The binding site on this bacterial ASCH domain-containing protein poses a problem of mixed chemistry. Its helices and loops carry many acidic side chains, interspersed with lysines, tryptophans and aliphatic residues. A binder, here a nanobody, has to cover nonpolar surface without stripping water from charges that it cannot pair.

The target sequence is: MKILSIKQPWAWLIVEGLKDVENRTWYTNFRGKFLVHAGKSFDDLGYYYLLHWGNTKEKKAISEMLPSKSDFYKGGIVGISEVVNCVTKSESIWFEGPFGFMLGESRPLDFIPLKGKLGFFESEELKIFTAKSCKILKDNSVKIAEDEMMEGGTGGSRE

The starting nanobody sequence is: QVKLQESGGGLVQPGESLTLSCAVSVRLERFNYLGWYRQAPGKQREMVASILRSGRTKYLDSVKGRFTVSRDNTKNTVKLQMNSLKPEDTAIYYCNAQRIRGGVLSEYWGQGTQVTVSS

Predicted complex (target, then binder):
């Protein structure tokens, strides 16, 4: 399974399901599941921005969910996600471009220390873990879709 | 229709324990955030405890070490274990669930359950 290194706090936002776009300066043809690796670097300006992001209900909710700076895992695997598309335009509040990797269902995983690399990479020592994590992510996505169908199909936009 | 129903409130003596339960009509994995809030007469509603999809928890400082929030994804329930209760913990306790999808917040509240700690 492919792995992508992402700075905190952005990796945390992805694995918690709050951030649905990963911005990059490069295009990718990759589609499918990947492990989210939290890099050793921390984006201090980004973290400060998120604490004071704005007063809409969405922005306040995200600010209130943020851990203290010292509580972020760094230098390892923190979750799993999926690239469903690579775009140059998006209405997501998370899109900055020039390329956005549109993300499917994301899930946090127990921390596994690992050295990061640039771009998408692989690790032989994670193959067994990867098979189990893919099953968990797929099963959760099915359960969420079933719940939304039982709500009558409008899904969360005004309720 | 997402529905939240609290139970387990009541009248207790100082130092006693209570367990609050919140039954949720859909799978808990759908939410980014599950939490307990409380409101005493004449005071603002305040967050008491919260739990994220990862299992990460946060607590109000005055309850830390005494209260424990947990979730049971198989029973779609969120629990608040309240130990060493004090008269200051007297309030209506509300279950809260939040989902952010596509940049849109959906927030759900229960009706609340009264907890009274005699003084």
């Amino acid at each position: 399974m492919k792995i992508l290194s992402i700075k905190q706090p952005w990796a945390w936002l992805i694995v918690e399901g709050l951030k649905d776009v990963e911005n990059r300066t490069w295009y990718t043809n990759f589609r499918g599941k990947f492990l989210v690796h939290a890099g050793k670097s921390f984006d201090d300006l980004g973290y400060y921005y998120l604490l004071h992001w704005g007063n809409t209900k969405e922005k306040k909710a995200i600010s209130e969910m943020l851990p203290s700076k010292s509580d972020f895992y760094k230098g390892g695997i923190v979750g799993i996600s999926e690239v469903v598309n690579c775009v140059t335009k998006s209405e997501s509040i998370w899109f900055e471009g020039p390329f956005g990797f549109m993300l499917g269902e994301s899930r946090p995983l127990d921390f596994i220390p690992l050295k990061g690399k640039l771009g998408f990479f692989e690790s032989e020592e994670l193959k067994i873990f990867t098979a189990k994590s893919c099953k968990i992510l797929k099963d959760n996505s099915v359960k969420i879709a079933e719940d939304e169908m039982m709500e009558g199909g409008t899904g969360g936009s005004r309720e | 229709q997402v529905k939240l129903q609290e139970s387990g409130g009541g009248l207790v003596q100082p130092g006693e324990s209570l367990t609050l339960s919140c039954a949720v009509s859909v799978r808990l994995e759908r939410f980014n955030y599950l939490g307990w809030y409380r409101q005493a007469p004449g005071k603002q509603r305040e967050m008491v405890a919260s739990i994220l999809r990862s299992g990460r928890t946060k607590y109000l400082d005055s309850v830390k070490g005494r209260f424990t929030v947990s979730r049971d994804n198989t029973k779609n329930t969120v629990k608040l274990q309240m130990n060493s209760l004090k008269p200051e913990d007297t309030a209506i306790y509300y279950c809260n669930a939040q989902r952010i999808r596509g940049g849109v917040l959906s927030e759900y509240w229960g009706q609340g359950t009264q907890v009274t700690v005699s003084s």

All structures and binding outcomes described here are computational predictions, and none has been measured. Residues are numbered sequentially along each chain, without an antibody numbering scheme. Every edit is made in the nanobody, and each variant is compared with the baseline, the best design up to that point.

With E29->V/Q98->Y, computed binding goes down, and the starting design remains the baseline. E29 in CDR1 only grazes target K143 and I144, while Q98 in CDR3 lies at the fringe of target A61 and M65. The variant cannot be placed reliably on the target, and such faint original contacts do not explain the loss.

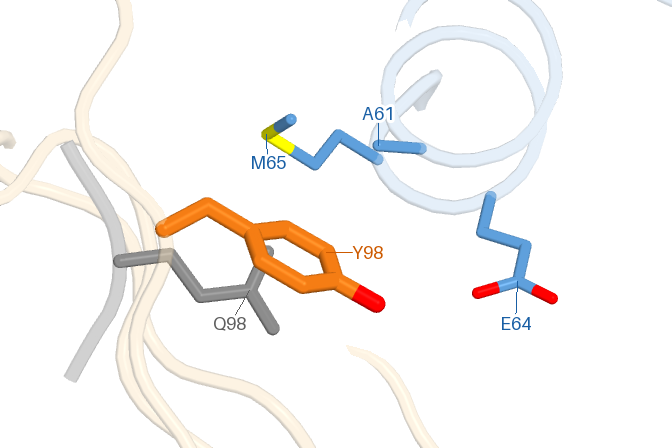
The Q98->Y edit is shown with target A61, E64 and M65, with the old side chain in gray, the new one in orange and target residues in blue. Here and below, any dashes link polar atoms that lie close in one sampled model; the text follows the consensus of the predictions, so the two can differ.

N32->L/I100->L also lowers computed binding and is dropped. In the baseline, N32 of CDR1 hydrogen-bonds to the backbone of target E16 and rests on target L18, and I100 of CDR3 lies against target L18 and I62. A leucine side chain cannot make that hydrogen bond, and it branches differently from isoleucine. Either change could matter, but the variant yields no dependable model of the complex.

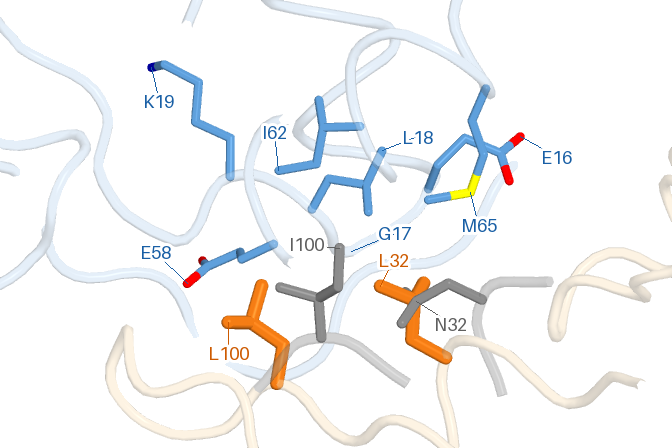
N32->L/I100->L is shown with target E16, L18, I62 and M65.

Computed binding goes up sharply with R56->Y/G103->E, and this variant becomes the baseline. R56 in CDR2 touches target P67 and hydrogen-bonds to the backbone of target D71. The tyrosine lies against both residues and forms hydrogen bonds with target D71 and the S68 backbone, so a ring with a polar tip appears to suit this spot. In CDR3, E103 reaches target I93, although it brings a negative charge close to target E58, which the glycine only skims. The nanobody shifts, gaining backbone hydrogen bonds from its R53 and S54 to target E16 and losing salt bridges from its R27. The gain cannot be assigned to either edit alone.

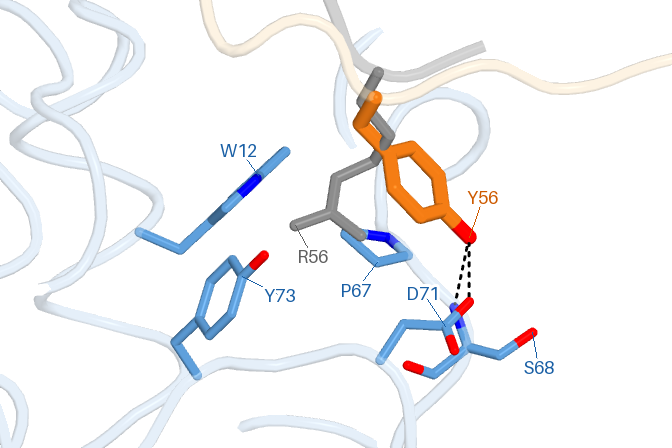
R56->Y is shown with target P67, S68 and D71.

For L52->F/I100->R, computed binding goes down and the baseline stands. L52 in CDR2 contacts target W12, E16 and M65, whereas phenylalanine keeps only W12 and M65. At binder position 100, arginine retains target L18 and forms a salt bridge with target E58, but gives up target I62 and M65 as the nanobody moves. The new charge pairing seems not to repay the lost packing, though the two edits are not separated.

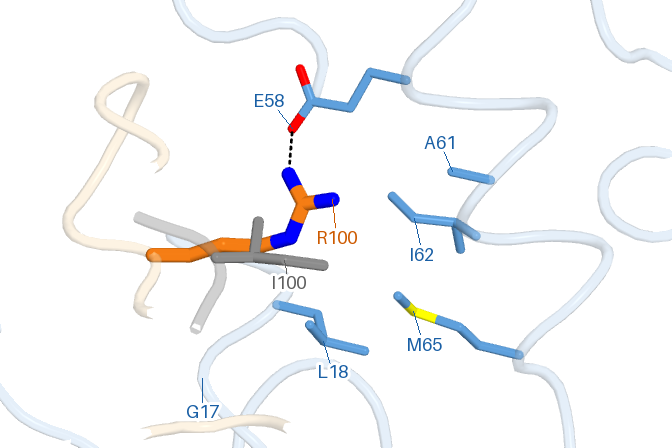
I100->R is shown with target L18, E58, I62 and M65.

The single edit R53->L raises computed binding and is carried forward. Both side chains at this CDR2 position lie against target P108, and the backbone hydrogen bond to target E16 persists. Leucine forgoes the arginine's hydrogen bond to the backbone of target S106. A plausible reading is that a compact nonpolar group covers the proline without the cost of partly burying a charge.

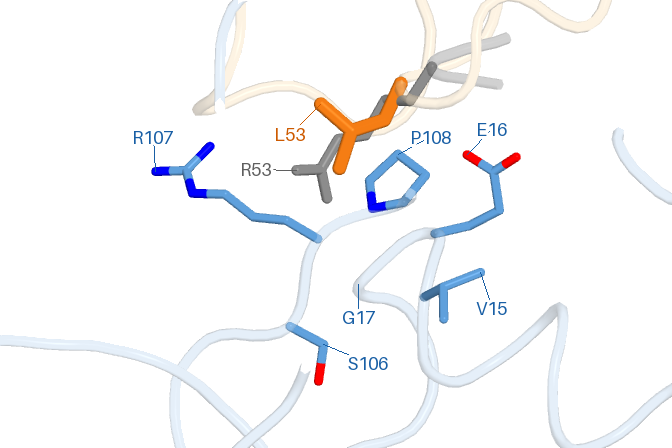
R53->L is shown with target E16, S106 and P108.

N32->L/V104->N sends computed binding down steeply, and neither edit is kept. Binder N32 now touches target L18 and M65 as well as bonding to the E16 backbone, while V104 in CDR3 merely brushes target E58. No trustworthy bound arrangement emerges. Both variants containing L32 share this behavior, which casts suspicion on the loss of the asparagine, although each carries a second edit.

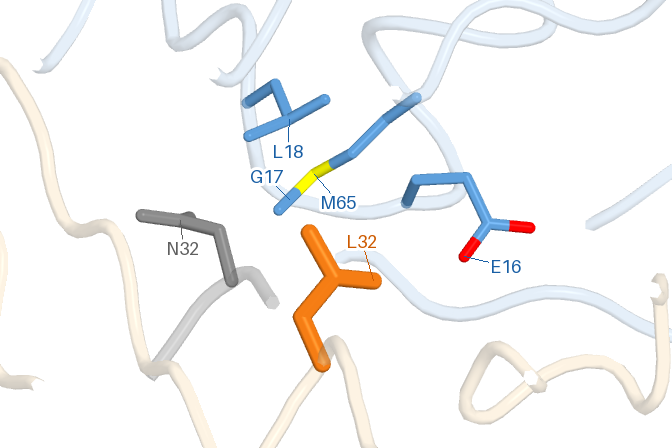
N32->L is shown with target E16, G17, L18 and M65.

With Y33->E, computed binding falls by a large margin, so the tyrosine stays. Both residues at this CDR1 position contact target M65, and the contacts alone therefore do not account for the drop. Chemistry offers a likely reason: an aromatic ring is a good partner for methionine, whereas a carboxylate loses hydration there and finds no opposite charge.

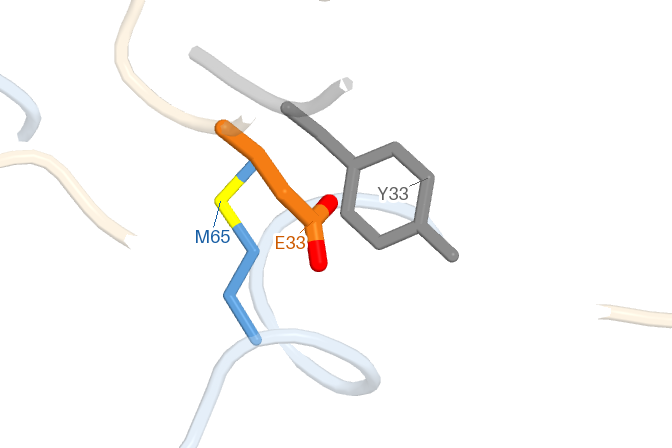
Y33->E is shown with target M65.

Computed binding goes up with E29->K/E103->F, and both edits enter the baseline. Binder position 29 remains peripheral, just within reach of target N140. At position 103, the glutamate contacts only target I93, but phenylalanine settles among target W53, E58, K59, I62 and I93 as the nanobody adjusts its position. The ring can cover nonpolar side chains and the aliphatic stems of charged ones, and it removes a negative charge from the vicinity of target E58. This makes F103 the likelier contributor, although the variant does not isolate it.

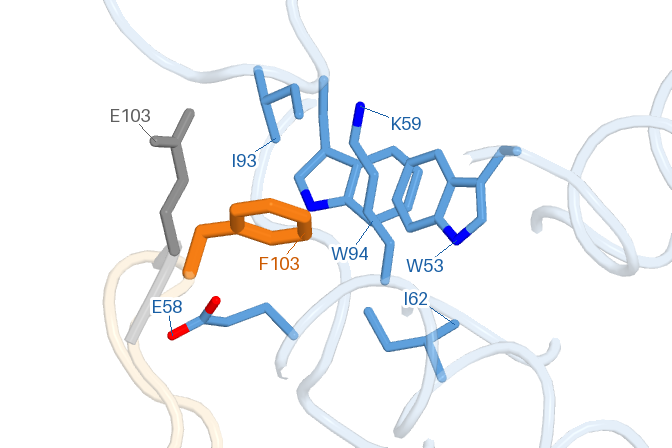
E103->F is shown with target W53, E58, K59, I62 and I93, with the old binder overlaid on the new pose.

S54->R brings computed binding down sharply and is discarded. S54 in CDR2 hydrogen-bonds to target E16 through both its backbone and its hydroxyl, and touches target P108. Arginine keeps only the proline contact. The nanobody is displaced, and its neighboring L53 also loses its backbone bond to target E16. Despite its complementary charge, arginine is probably too bulky for the close approach that serine allows.

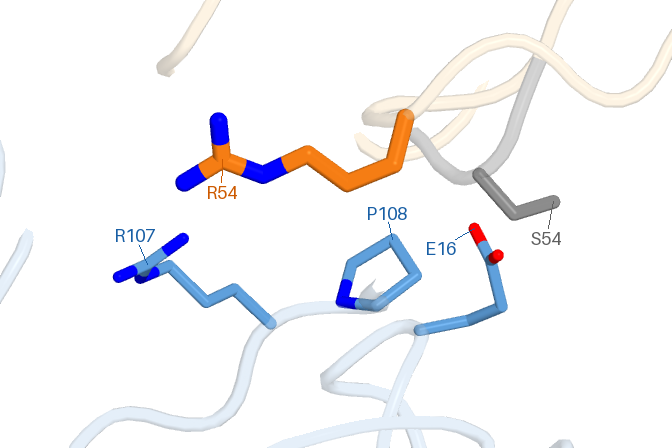
S54->R is shown with target E16, R107 and P108.

R30->Y/R101->Y leaves computed binding about where it is, and the baseline is retained. R30 in CDR1 forms a salt bridge with target E151, and R101 in CDR3 forms one with target E148. Neither tyrosine makes a lasting contact, and binder R27 also loses a salt bridge that it makes to target D147 in the current baseline. These ion pairs appear to add little, perhaps because water competes well for them.

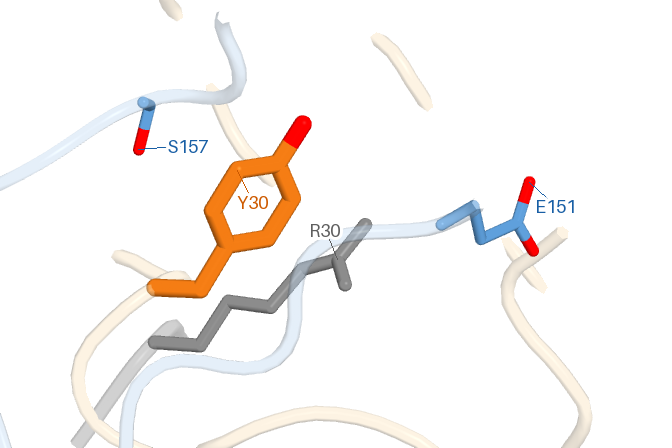
R30->Y is shown with target E151 and S157.

A large drop in computed binding follows I100->P/R101->A, which is not adopted. Proline keeps the isoleucine's contacts with target L18 and I62 and adds target E58 and M65. Alanine exchanges the salt bridge with target E148 for a backbone hydrogen bond to target E58. The nanobody moves, separating its N32 from target M65 and its R27 from target D147. These mixed changes do not clearly explain so large a loss. Since the preceding variant tolerates removal of R101, a backbone constraint from proline is a reasonable but untested explanation.

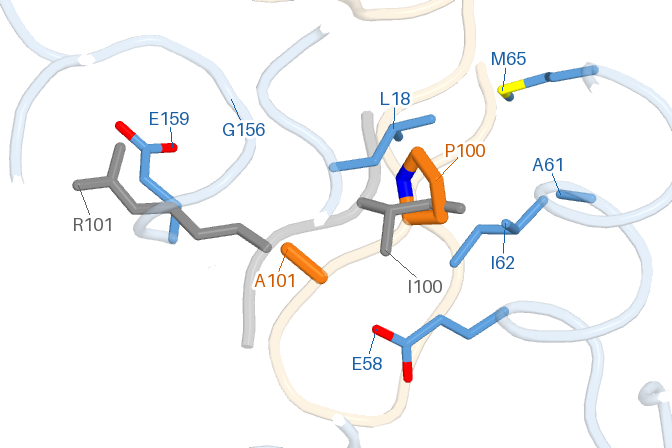
I100->P/R101->A is shown with target L18, E58, I62 and M65, with the old binder overlaid on the new pose.

With R30->K, computed binding is essentially unchanged, and the baseline keeps its arginine. Lysine preserves the charge but holds neither the salt bridge to target E151 nor any other persistent contact. As a single edit, it gives more direct evidence that this ion pair is dispensable.

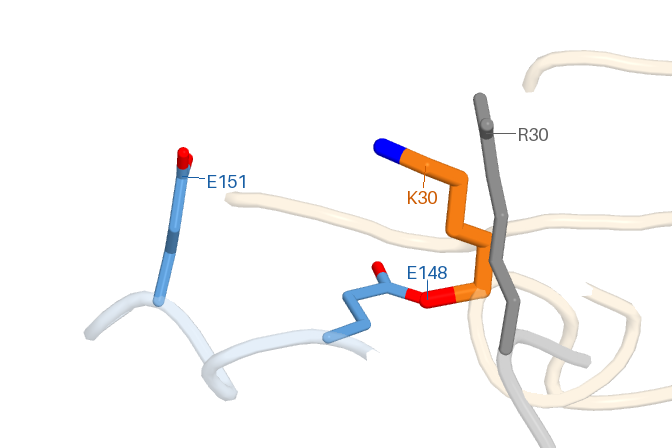
R30->K is shown with target E148 and E151.

Computed binding goes down with R30->T/F103->G, so both edits are set aside. Threonine loses the contact with target E151, and glycine vacates the patch around target W53, I62 and I93, scarcely reaching even E58. In the shifted complex, binder N32 also leaves target M65, and binder R27 leaves target D147. Given the tolerance seen at position 30, the missing ring is the more probable cause.

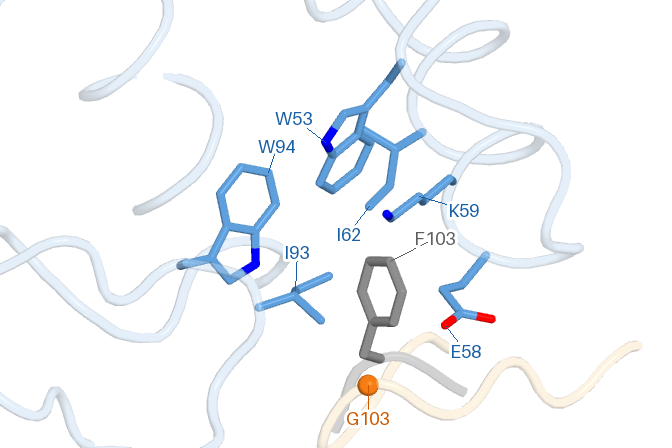
F103->G is shown with target W53, E58, K59, I62 and I93.

For R27->K/R30->F, computed binding holds roughly level, and the baseline is unchanged. R27 in CDR1 pairs with target D147 but also sits near the positive charge of target K143, so attraction and repulsion may partly cancel. Neither K27 nor F30 engages the target consistently, again suggesting that the salt bridges to target D147 and E151 carry little weight.

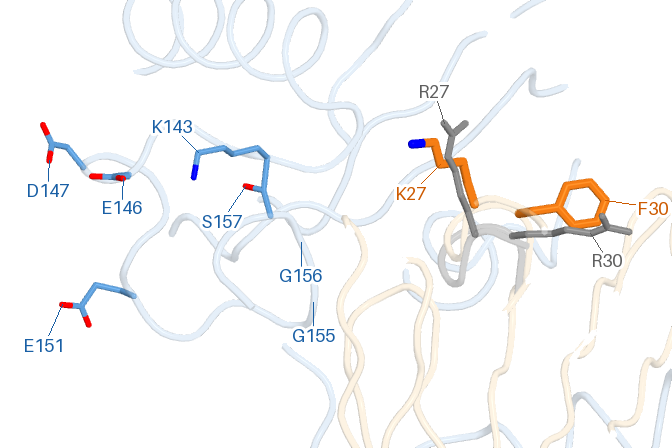
R27->K/R30->F is shown with target K143, D147 and E151.

L105->S drives computed binding far down, and the leucine is kept. L105 in CDR3 lies along target K57, E58 and A61, with a backbone hydrogen bond to E58. Serine touches and hydrogen-bonds to target E58 but loses the other contacts, including the backbone bond. The nanobody repositions, gaining some contacts through its R101 while its N32 comes off target L18. A small polar side chain apparently cannot replace the leucine's coverage of this helix.

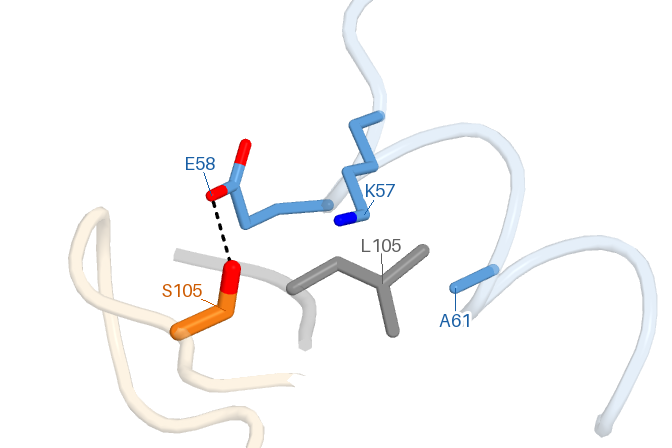
L105->S is shown with target K57, E58 and A61.

The best design overall carries E29->K/R53->L/R56->Y/G103->F, with position 103 reached by way of glutamate. Its computed binding is far above that of the starting design, and its interface is predicted with confidence.

The final sequence is: QVKLQESGGGLVQPGESLTLSCAVSVRLKRFNYLGWYRQAPGKQREMVASILLSGYTKYLDSVKGRFTVSRDNTKNTVKLQMNSLKPEDTAIYYCNAQRIRGFVLSEYWGQGTQVTVSS

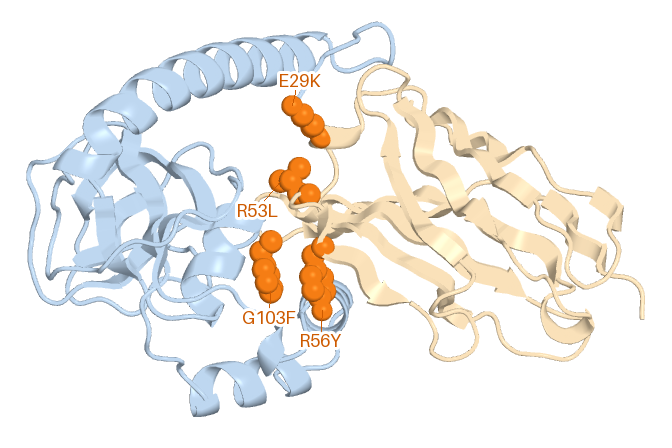
The whole final complex is shown with the target in pale blue, the binder in pale orange and the side chains that differ from the start as orange spheres.

Against this target, the predictions favor nonpolar packing supported by close, uncharged hydrogen-bonding groups. In CDR2, that means leucine at 52 against target W12 and M65, leucine at 53 over target P108, a small hydroxyl side chain at 54 for target E16, and tyrosine at 56 beside target P67, S68 and D71. In CDR1, they favor an aromatic ring at 33 on target M65 and probably asparagine at 32 for the target E16 backbone. In CDR3, they favor isoleucine at 100 on target L18 and I62, phenylalanine at 103 among target W53, I62 and I93, and leucine at 105 along target K57, E58 and A61. Single edits support the preferences at 33, 53, 54 and 105, while the rest are inferred from paired edits.

The salt bridges from binder positions 27, 30 and 101 appear replaceable, despite the acidity of the site. The changes to avoid, on these predictions, are a charge against the nonpolar surface at 33 or 100, bulk at 54, proline at 100, leucine at 32, and a small side chain at 103 or 105.